# Sequence edits in a nanobody designed against a HEAT repeat protein

The target was a HEAT repeat domain-containing protein from Thermomonosporaceae.

Target sequence: MPEPRFARALERMRSQDPAEREKGFDFLREHADSYVDDLITAFTQEPDPDFRCLLLELIAEARDPRALPVLTRHLDTPDPDDPLQFWAVRGLEMLDTPEAHRALTQARAQGLIL

Starting nanobody, numbered sequentially along the chain: QVQLVESGGGLVQAGGSLRLSCAASGRTAGIGGMGWYRQAPGKQRELVAAINKLGTINYGDFVKGRFTISRGNAKNTVYLQMNSLSVEDTAVYYCAAAEGAGAVGSLGDPDAYDYWGQGTQVTVSS

A model of the two together, with the target as the first chain:
Amino acid sequence: MPEPRFARALERMRSQDPAEREKGFDFLREHADSYVDDLITAFTQEPDPDFRCLLLELIAEARDPRALPVLTRHLDTPDPDDPLQFWAVRGLEMLDTPEAHRALTQARAQGLIL
Amino acid sequence: QVQLVESGGGLVQAGGSLRLSCAASGRTAGIGGMGWYRQAPGKQRELVAAINKLGTINYGDFVKGRFTISRGNAKNTVYLQMNSLSVEDTAVYYCAAAEGAGAVGSLGDPDAYDYWGQGTQVTVSS
């Protein structure tokens, strides 16, 4: 079950009121490193493409090694303008571990990213 | 590498209206906020309007309901509808874009923007 403060922030991100969405997003961005597993679970279950991009951005901001598999998975896409690929690359760059660098190098060698 | 191209500027009579457009091209997938700034001769660049992908809007205080920022159906395009123009609105108007879905309040700071357009002149004659 998700942590109550995480669940509340996520609910705010779904609000019809843009100011409420921003409050939820900003809370999770400031505390992303505390909610890594919750963010990954929410992203995995999310069907809406735009909301998925917001969640992956938050996962990238967490700078936590637990995100490596989900970020790496989104390097392989047929659409070079895919916002999920953008945040996957940015997230691996921000993570800045030897494993993240190898994933980026391999993806470039395979022609998946520039 | 994002390029921003403004259009719609020009000469208009006081009391008139103009609509500015800004289109982003290049690697635009990460853009989460866009805005309009203006700079009149001898003055500092100031916020006109900003909008982020969360839908939050921030207007400069001088706008007072006269201008409206909106997003177009086209990817990464924003518009600025300017009504009830006066000679004090004469300036170069700049489009700007920022990565991520940050708070729109931060988009009131010019240093928050990663990309800037070349600007379009708006001249209001009396």

All structures and binding outcomes described here were computed rather than measured.

## G30W/G55S

The first mutant combined G30W in CDR1 with G55S in CDR2, and predicted binding was greatly reduced. Binder Gly30 had grazed target Phe86 and Trp87, and Gly55 had grazed target Pro18 and Arg21. The mutant could not be placed reliably on the target, so its contacts offered no explanation. The starting design remained the running best.

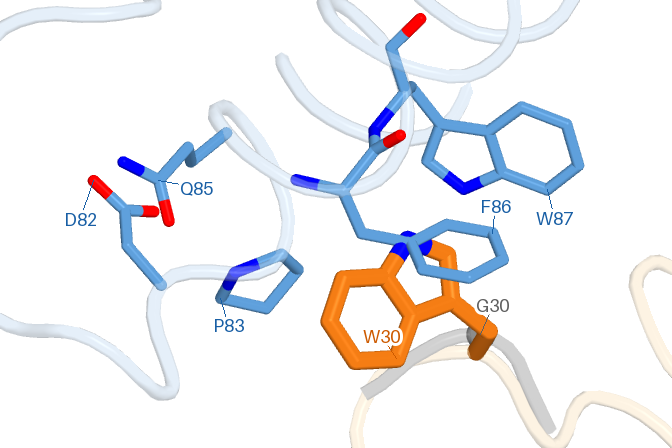
G30W laid onto the earlier pose, with the old residue gray, the new side chain orange and target residues, including Phe86 and Trp87, blue. Throughout, dashed lines are the polar contacts of just the one model drawn; some don't hold up in repeat predictions, and the text doesn't count them.

## L54D/T56V

Together, the CDR2 edits L54D/T56V were predicted to destabilize the complex severely. Binder Leu54 had rested against Glu22, Phe25 and Leu54 of the target, with binder Thr56 also against Glu22. No dependable pose emerged. A carboxylate probably suited the leucine's largely nonpolar surroundings poorly, although T56V may have contributed.

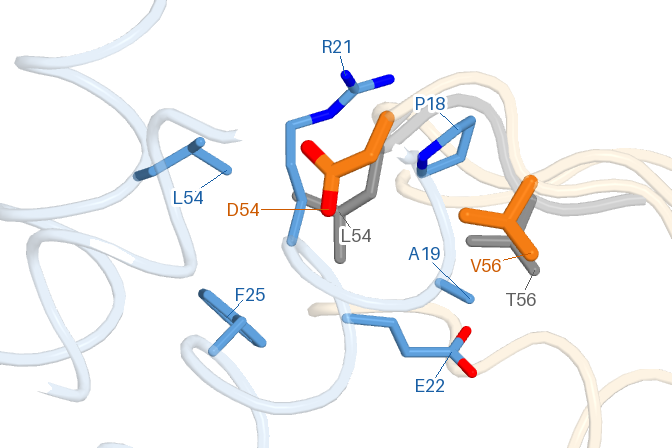
L54D/T56V laid onto the earlier pose, near target Arg21, Glu22, Phe25 and Leu54.

## T56A

With T56A alone in CDR2, predicted binding was improved. Alanine kept the threonine's contact with target Glu22, and binder Leu54 gained packing against target Arg21. Trimming the branched side chain may have let the loop settle more closely against this helix. The mutant became the running best.

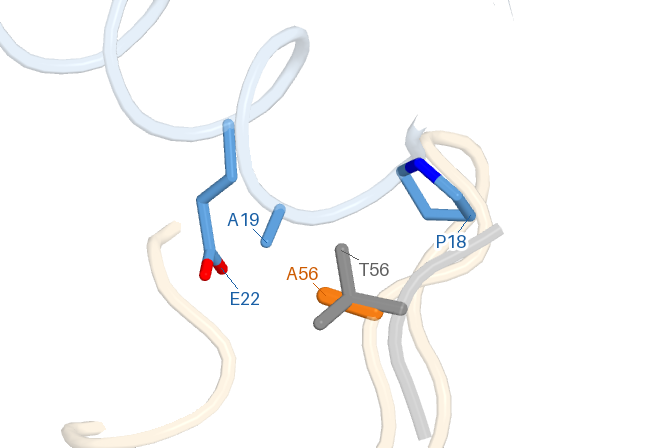
T56A beside target Pro18, Ala19 and Glu22.

## G30P

The CDR1 edit G30P reduced predicted binding relative to the running best. Proline pressed against target Phe86 and Trp87, which glycine had only brushed, but the nanobody shifted. Its new contacts included backbone hydrogen bonds to target Asp50 and Asp81, while binder Leu54, Ala56 and Glu99 lost their packing against target Arg21, Glu22 and Phe86, respectively. The losses apparently outweighed the gains.

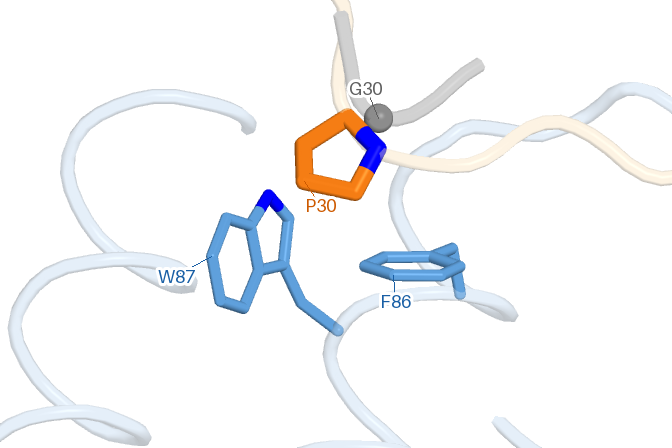
G30P beside target Phe86 and Trp87.

## G102N/V104E

When CDR3 carried G102N/V104E, predicted binding was reduced. Binder Val104 had lain against target Glu22 and formed a backbone hydrogen bond with it, whereas Glu104 held no lasting contact. Binder Asn102, like the glycine, only skimmed the target. Repulsion between the two glutamates was a plausible cause, but neither edit was tested alone.

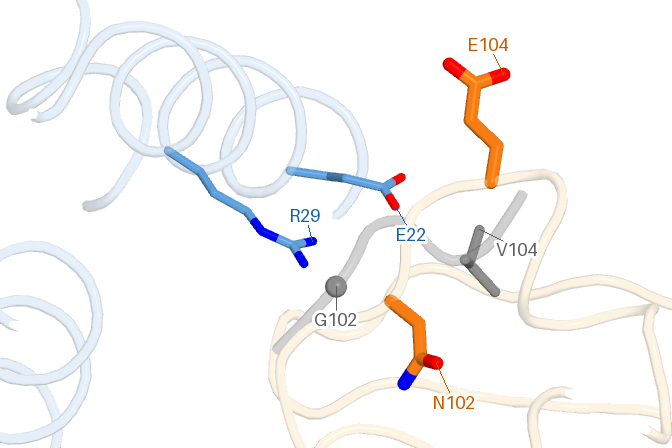
G102N/V104E with target Glu22 and Arg29.

## G30S/A103Y

Pairing G30S in CDR1 with A103Y in CDR3 was predicted to destabilize the complex. Both positions had made only marginal contact. Binder Ser30 now met target Phe86, and Tyr103 lay against target Glu22 and Asp26. These closer contacts did not explain the decline.

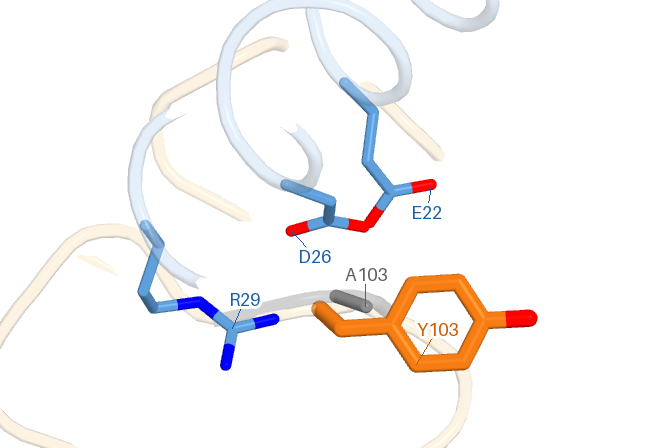
A103Y with target Glu22, Asp26 and Arg29.

## R27L/A101H

The mutant with R27L in CDR1 and A101H in CDR3 showed reduced predicted binding. Binder position 27 exchanged faint contacts with target Pro80 and Leu114 for one with Asp81. His101 preserved the alanine's packing against target Phe25 and its backbone hydrogen bond to target Glu57. Nearby, however, binder Glu99 lost its packing against target Phe86, perhaps because the loop adjusted to the larger histidine.

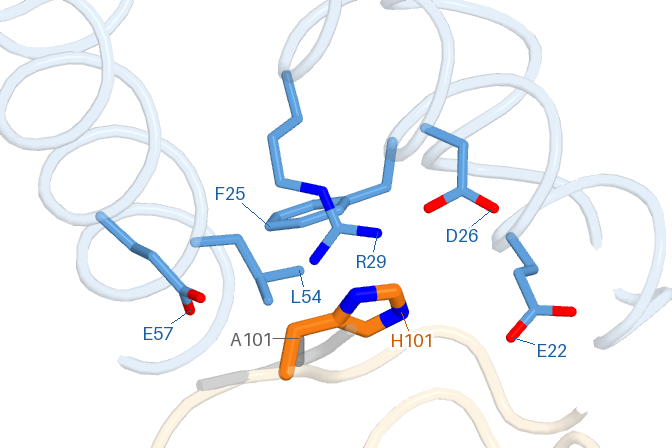
A101H among target residues including Phe25, Leu54 and Glu57.

## G30F/A103D

With G30F in CDR1 and A103D in CDR3, predicted binding was sharply reduced. Binder Phe30 gained packing against target Pro83 and Phe86, but Asp103 brought a negative charge close to target Glu22 and Asp26. Binder Ala101 also lost its hold on target Phe25 and Glu57. Repulsion from the acidic helix face may have unsettled CDR3, although a cost from Phe30 could not be excluded.

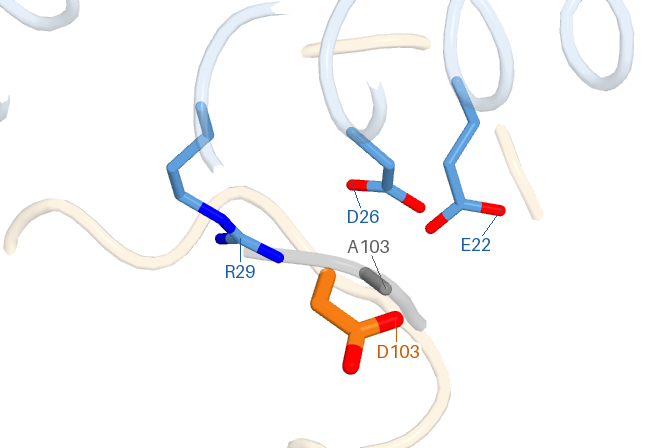
A103D with target Glu22, Asp26 and Arg29.

## G55K/A101D

The combination of G55K in CDR2 and A101D in CDR3 was predicted to destabilize the complex greatly. Binder Lys55 formed a salt bridge with target Asp50, and Asp101 formed one with target Arg29 in place of the alanine's contacts with Phe25 and Glu57. The pose moved, and binder Leu54, Ala56 and Glu99 lost the same packing as in G30P. The new charge pairs seemed poor compensation for the earlier fit.

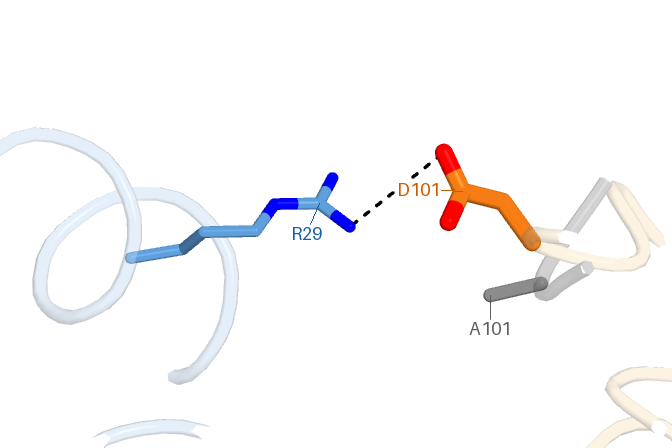
A101D near target Arg29, with the old binder laid onto the new pose.

## G55L

On its own, G55L in CDR2 reduced predicted binding. Leucine made the same glancing contacts with target Pro18 and Arg21 as glycine, so the contacts gave no reason. Glycine can adopt backbone angles that strain other residues, and the loop may have needed that freedom.

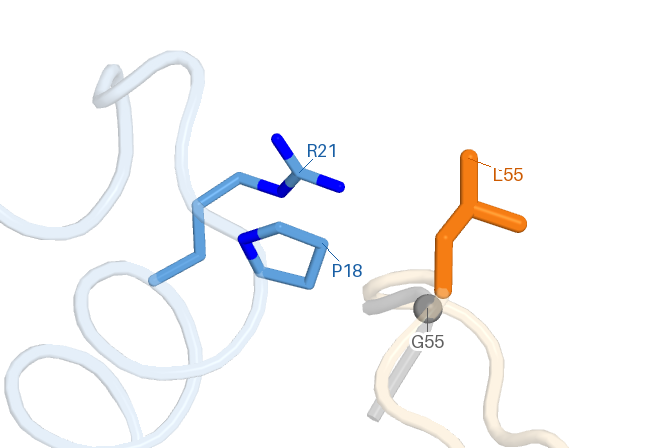
G55L beside target Pro18 and Arg21.

## N52Y

The CDR2 edit N52Y left predicted binding essentially unchanged. Tyrosine replaced the asparagine's hydrogen bond to target Glu22 with packing. That glutamate gained backbone hydrogen bonds with binder Leu54, Gly55 and Ala56 but lost the one with Val104. The exchanges appeared to balance, and the edit was not kept.

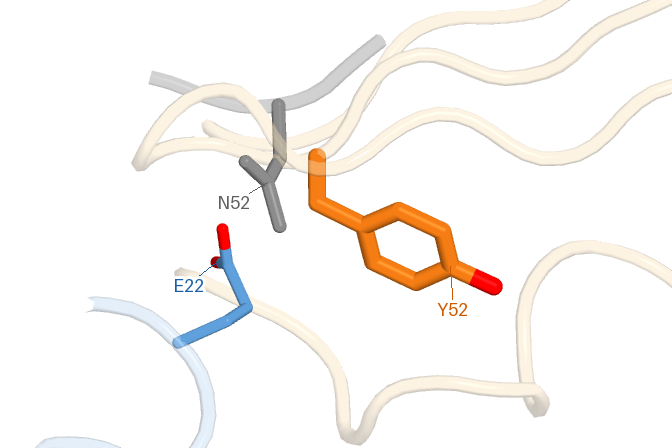
N52Y beside target Glu22.

## E99Y/A103R

When CDR3 carried E99Y/A103R, predicted binding was improved. Binder Tyr99 gave up the glutamate's salt bridge with target Arg90 and instead lay against both Arg90 and Phe86, partners well suited to an aromatic ring. Where binder Ala103 had scarcely reached the target, arginine packed against target Asp26 and formed a salt bridge with it.

Either edit or both could have supplied the gain, which came despite the nearby positive charge of target Arg29 and lost packing between binder Ala56 and target Glu22. Both joined T56A in the running best.

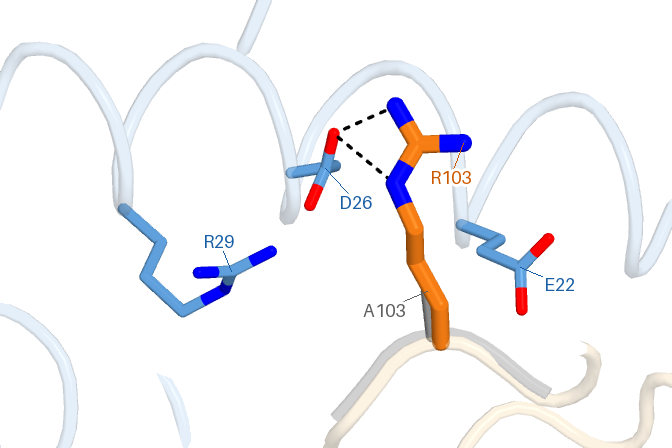
A103R with target Glu22, Asp26 and Arg29.

## K53M/L54Q

The adjacent CDR2 edits K53M/L54Q were predicted to destabilize the complex. Binder Met53 still touched target Leu54 but lacked the lysine's salt bridge to target Glu57. Binder Gln54 retained the contacts with target Arg21 and Glu22 while losing those with Phe25 and Leu54. Both the missing charge pair and the missing hydrophobic contacts could have mattered.

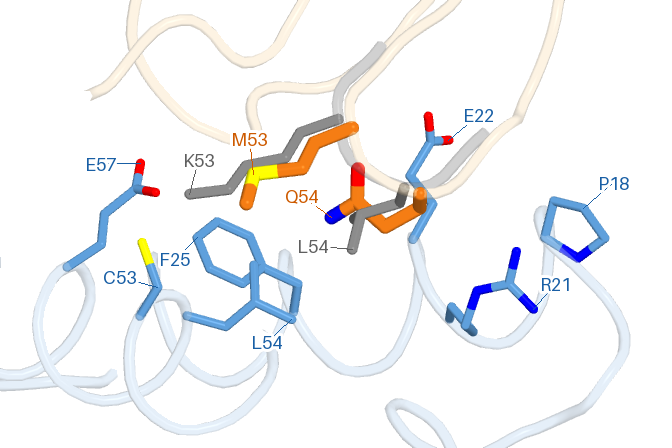
K53M/L54Q among target residues including Arg21, Glu22, Phe25, Leu54 and Glu57.

## L54S

With the single CDR2 edit L54S, predicted binding was greatly reduced. The binder's leucine had fitted against target Arg21, Glu22, Phe25 and Leu54, and with serine the nanobody had no reliable placement. This mutant isolated the position and suggested that the interface depended on a substantial nonpolar side chain there.

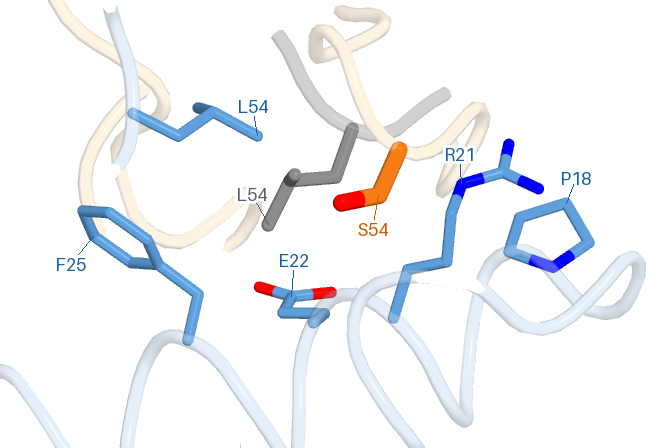
L54S laid onto the earlier pose, near target Arg21, Glu22, Phe25 and Leu54.

## L54E/A101K

Combining L54E in CDR2 with A101K in CDR3 was predicted to destabilize the complex severely. Binder Leu54 and Ala101 had both touched target Phe25, and the mutant's pose was too uncertain to interpret. Two charged side chains probably suited this hydrophobic patch poorly, though L54S suggested that losing the leucine could have been enough.

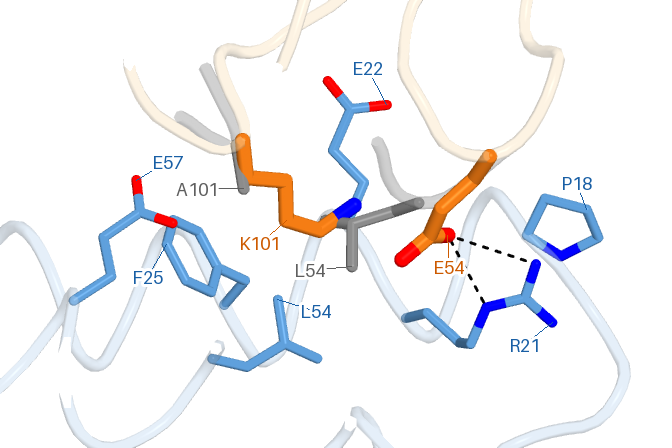
L54E/A101K laid onto the earlier pose, near target Glu22, Phe25, Leu54 and Glu57.

## N52R/G55E

In the CDR2 mutant N52R/G55E, predicted binding was strongly reduced. Binder Arg52 replaced a hydrogen bond to target Glu22 with salt bridges to Glu22 and Asp26, and binder Glu55 paired with target Arg21. Meanwhile, binder Arg103 lost its contacts with target Asp26, and Ala29 lost a backbone hydrogen bond to target Asp81. The binder's two arginines may have competed for one acidic patch, and removing Gly55 may have added its own cost.

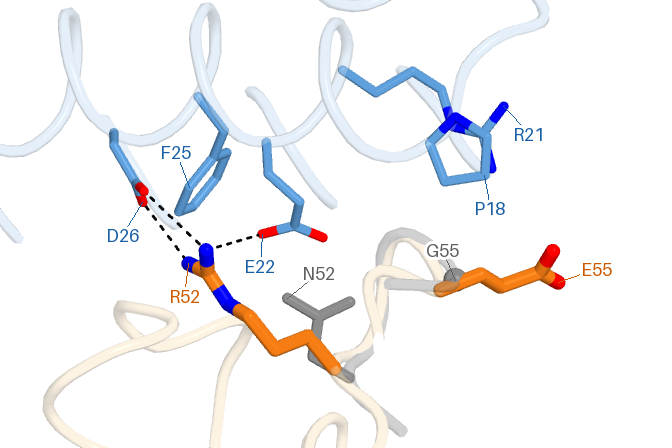
N52R/G55E among target residues including Pro18, Arg21, Glu22 and Asp26.

## N52S/G102K

Pairing N52S in CDR2 with G102K in CDR3 was predicted to stabilize the complex. Binder Ser52 kept a hydrogen bond to target Glu22, while Lys102, like the glycine, only brushed that residue. Binder Ala56 and Val104 both regained packing against it. The smaller serine may have made room, or the lysine may have added longer-range attraction to the acidic surface. Both edits were carried into the running best.

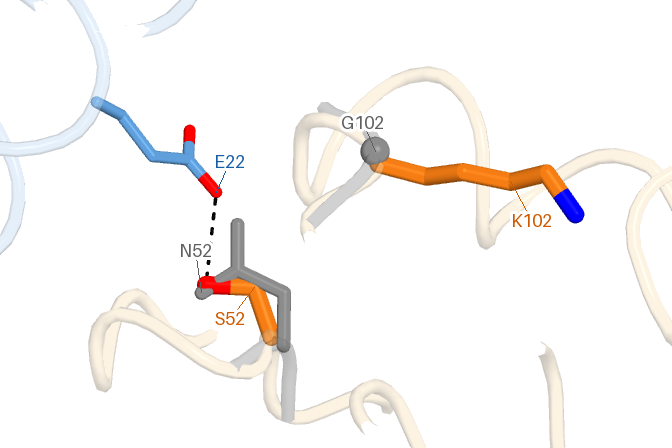
N52S/G102K beside target Glu22.

## A56D/Y99Q

With A56D in CDR2 and Y99Q in CDR3, predicted binding was greatly reduced. Binder Asp56 touched target Pro18 and Ala19 but put a negative charge near Glu22, the alanine's former partner. Gln99 lost the tyrosine's packing against target Phe86 and Arg90. Binder Lys53 recovered a salt bridge with target Glu57, while Ala29 lost its hydrogen bond to target Asp81. Repulsion and lost aromatic packing were both plausible causes, and neither edit was kept.

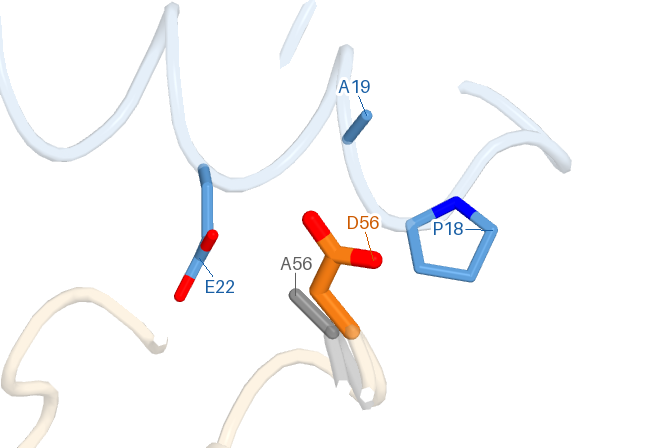
A56D beside target Pro18, Ala19 and Glu22.

## N52S/T56A/E99Y/G102K/A103R

The best design overall carried N52S/T56A/E99Y/G102K/A103R, and its predicted binding was greatly improved over the start, with a confidently modelled interface.

Final sequence: QVQLVESGGGLVQAGGSLRLSCAASGRTAGIGGMGWYRQAPGKQRELVAAISKLGAINYGDFVKGRFTISRGNAKNTVYLQMNSLSVEDTAVYYCAAAYGAKRVGSLGDPDAYDYWGQGTQVTVSS

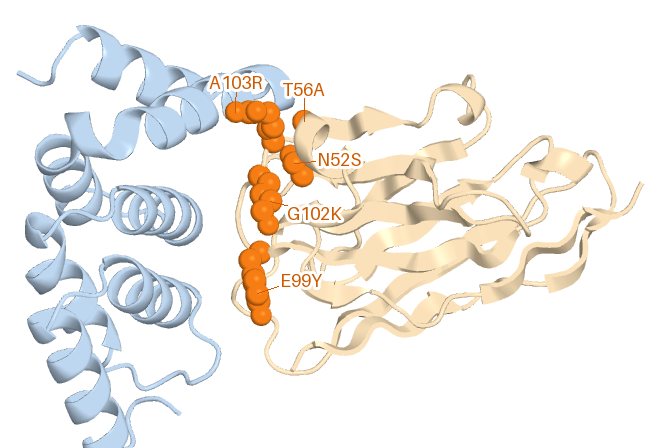
The whole final complex, with the target pale blue, the binder pale orange and the side chains that differ from the start as orange spheres.

## What the target wanted from a binder

The predictions most clearly favored leucine at binder position 54, set against target Arg21, Glu22, Phe25 and Leu54. Every mutant with a polar or charged replacement fared worse. Binder Ala101 shared Phe25 and made a backbone hydrogen bond to target Glu57, and it seemed best left small, although its replacements all came with other edits. Binder Lys53 also touched target Leu54, but its salt bridge was absent from the final model.

Around target Glu22 and Asp26, the favored binder combination was a small hydrogen-bonding residue at 52, alanine at 56, valine at 104 and positive side chains at 102 and 103. Against target Phe86 and Arg90, it offered an aromatic ring at 99. Of the retained edits, only T56A was shown to improve predicted binding by itself. In CDR1, Arg27 and Ala29 added contacts with target Leu114 and Asp81, respectively.

The predictions disfavored every mutant that replaced binder Gly30 or Gly55, or that put an acidic residue at 54, 56, 101, 103 or 104. Added packing and salt bridges did not ensure a gain, particularly when the pose shifted or an existing charge pair was displaced. The favored designs preserved the hydrophobic contacts around target Phe25 and complemented the acidic surface beside it.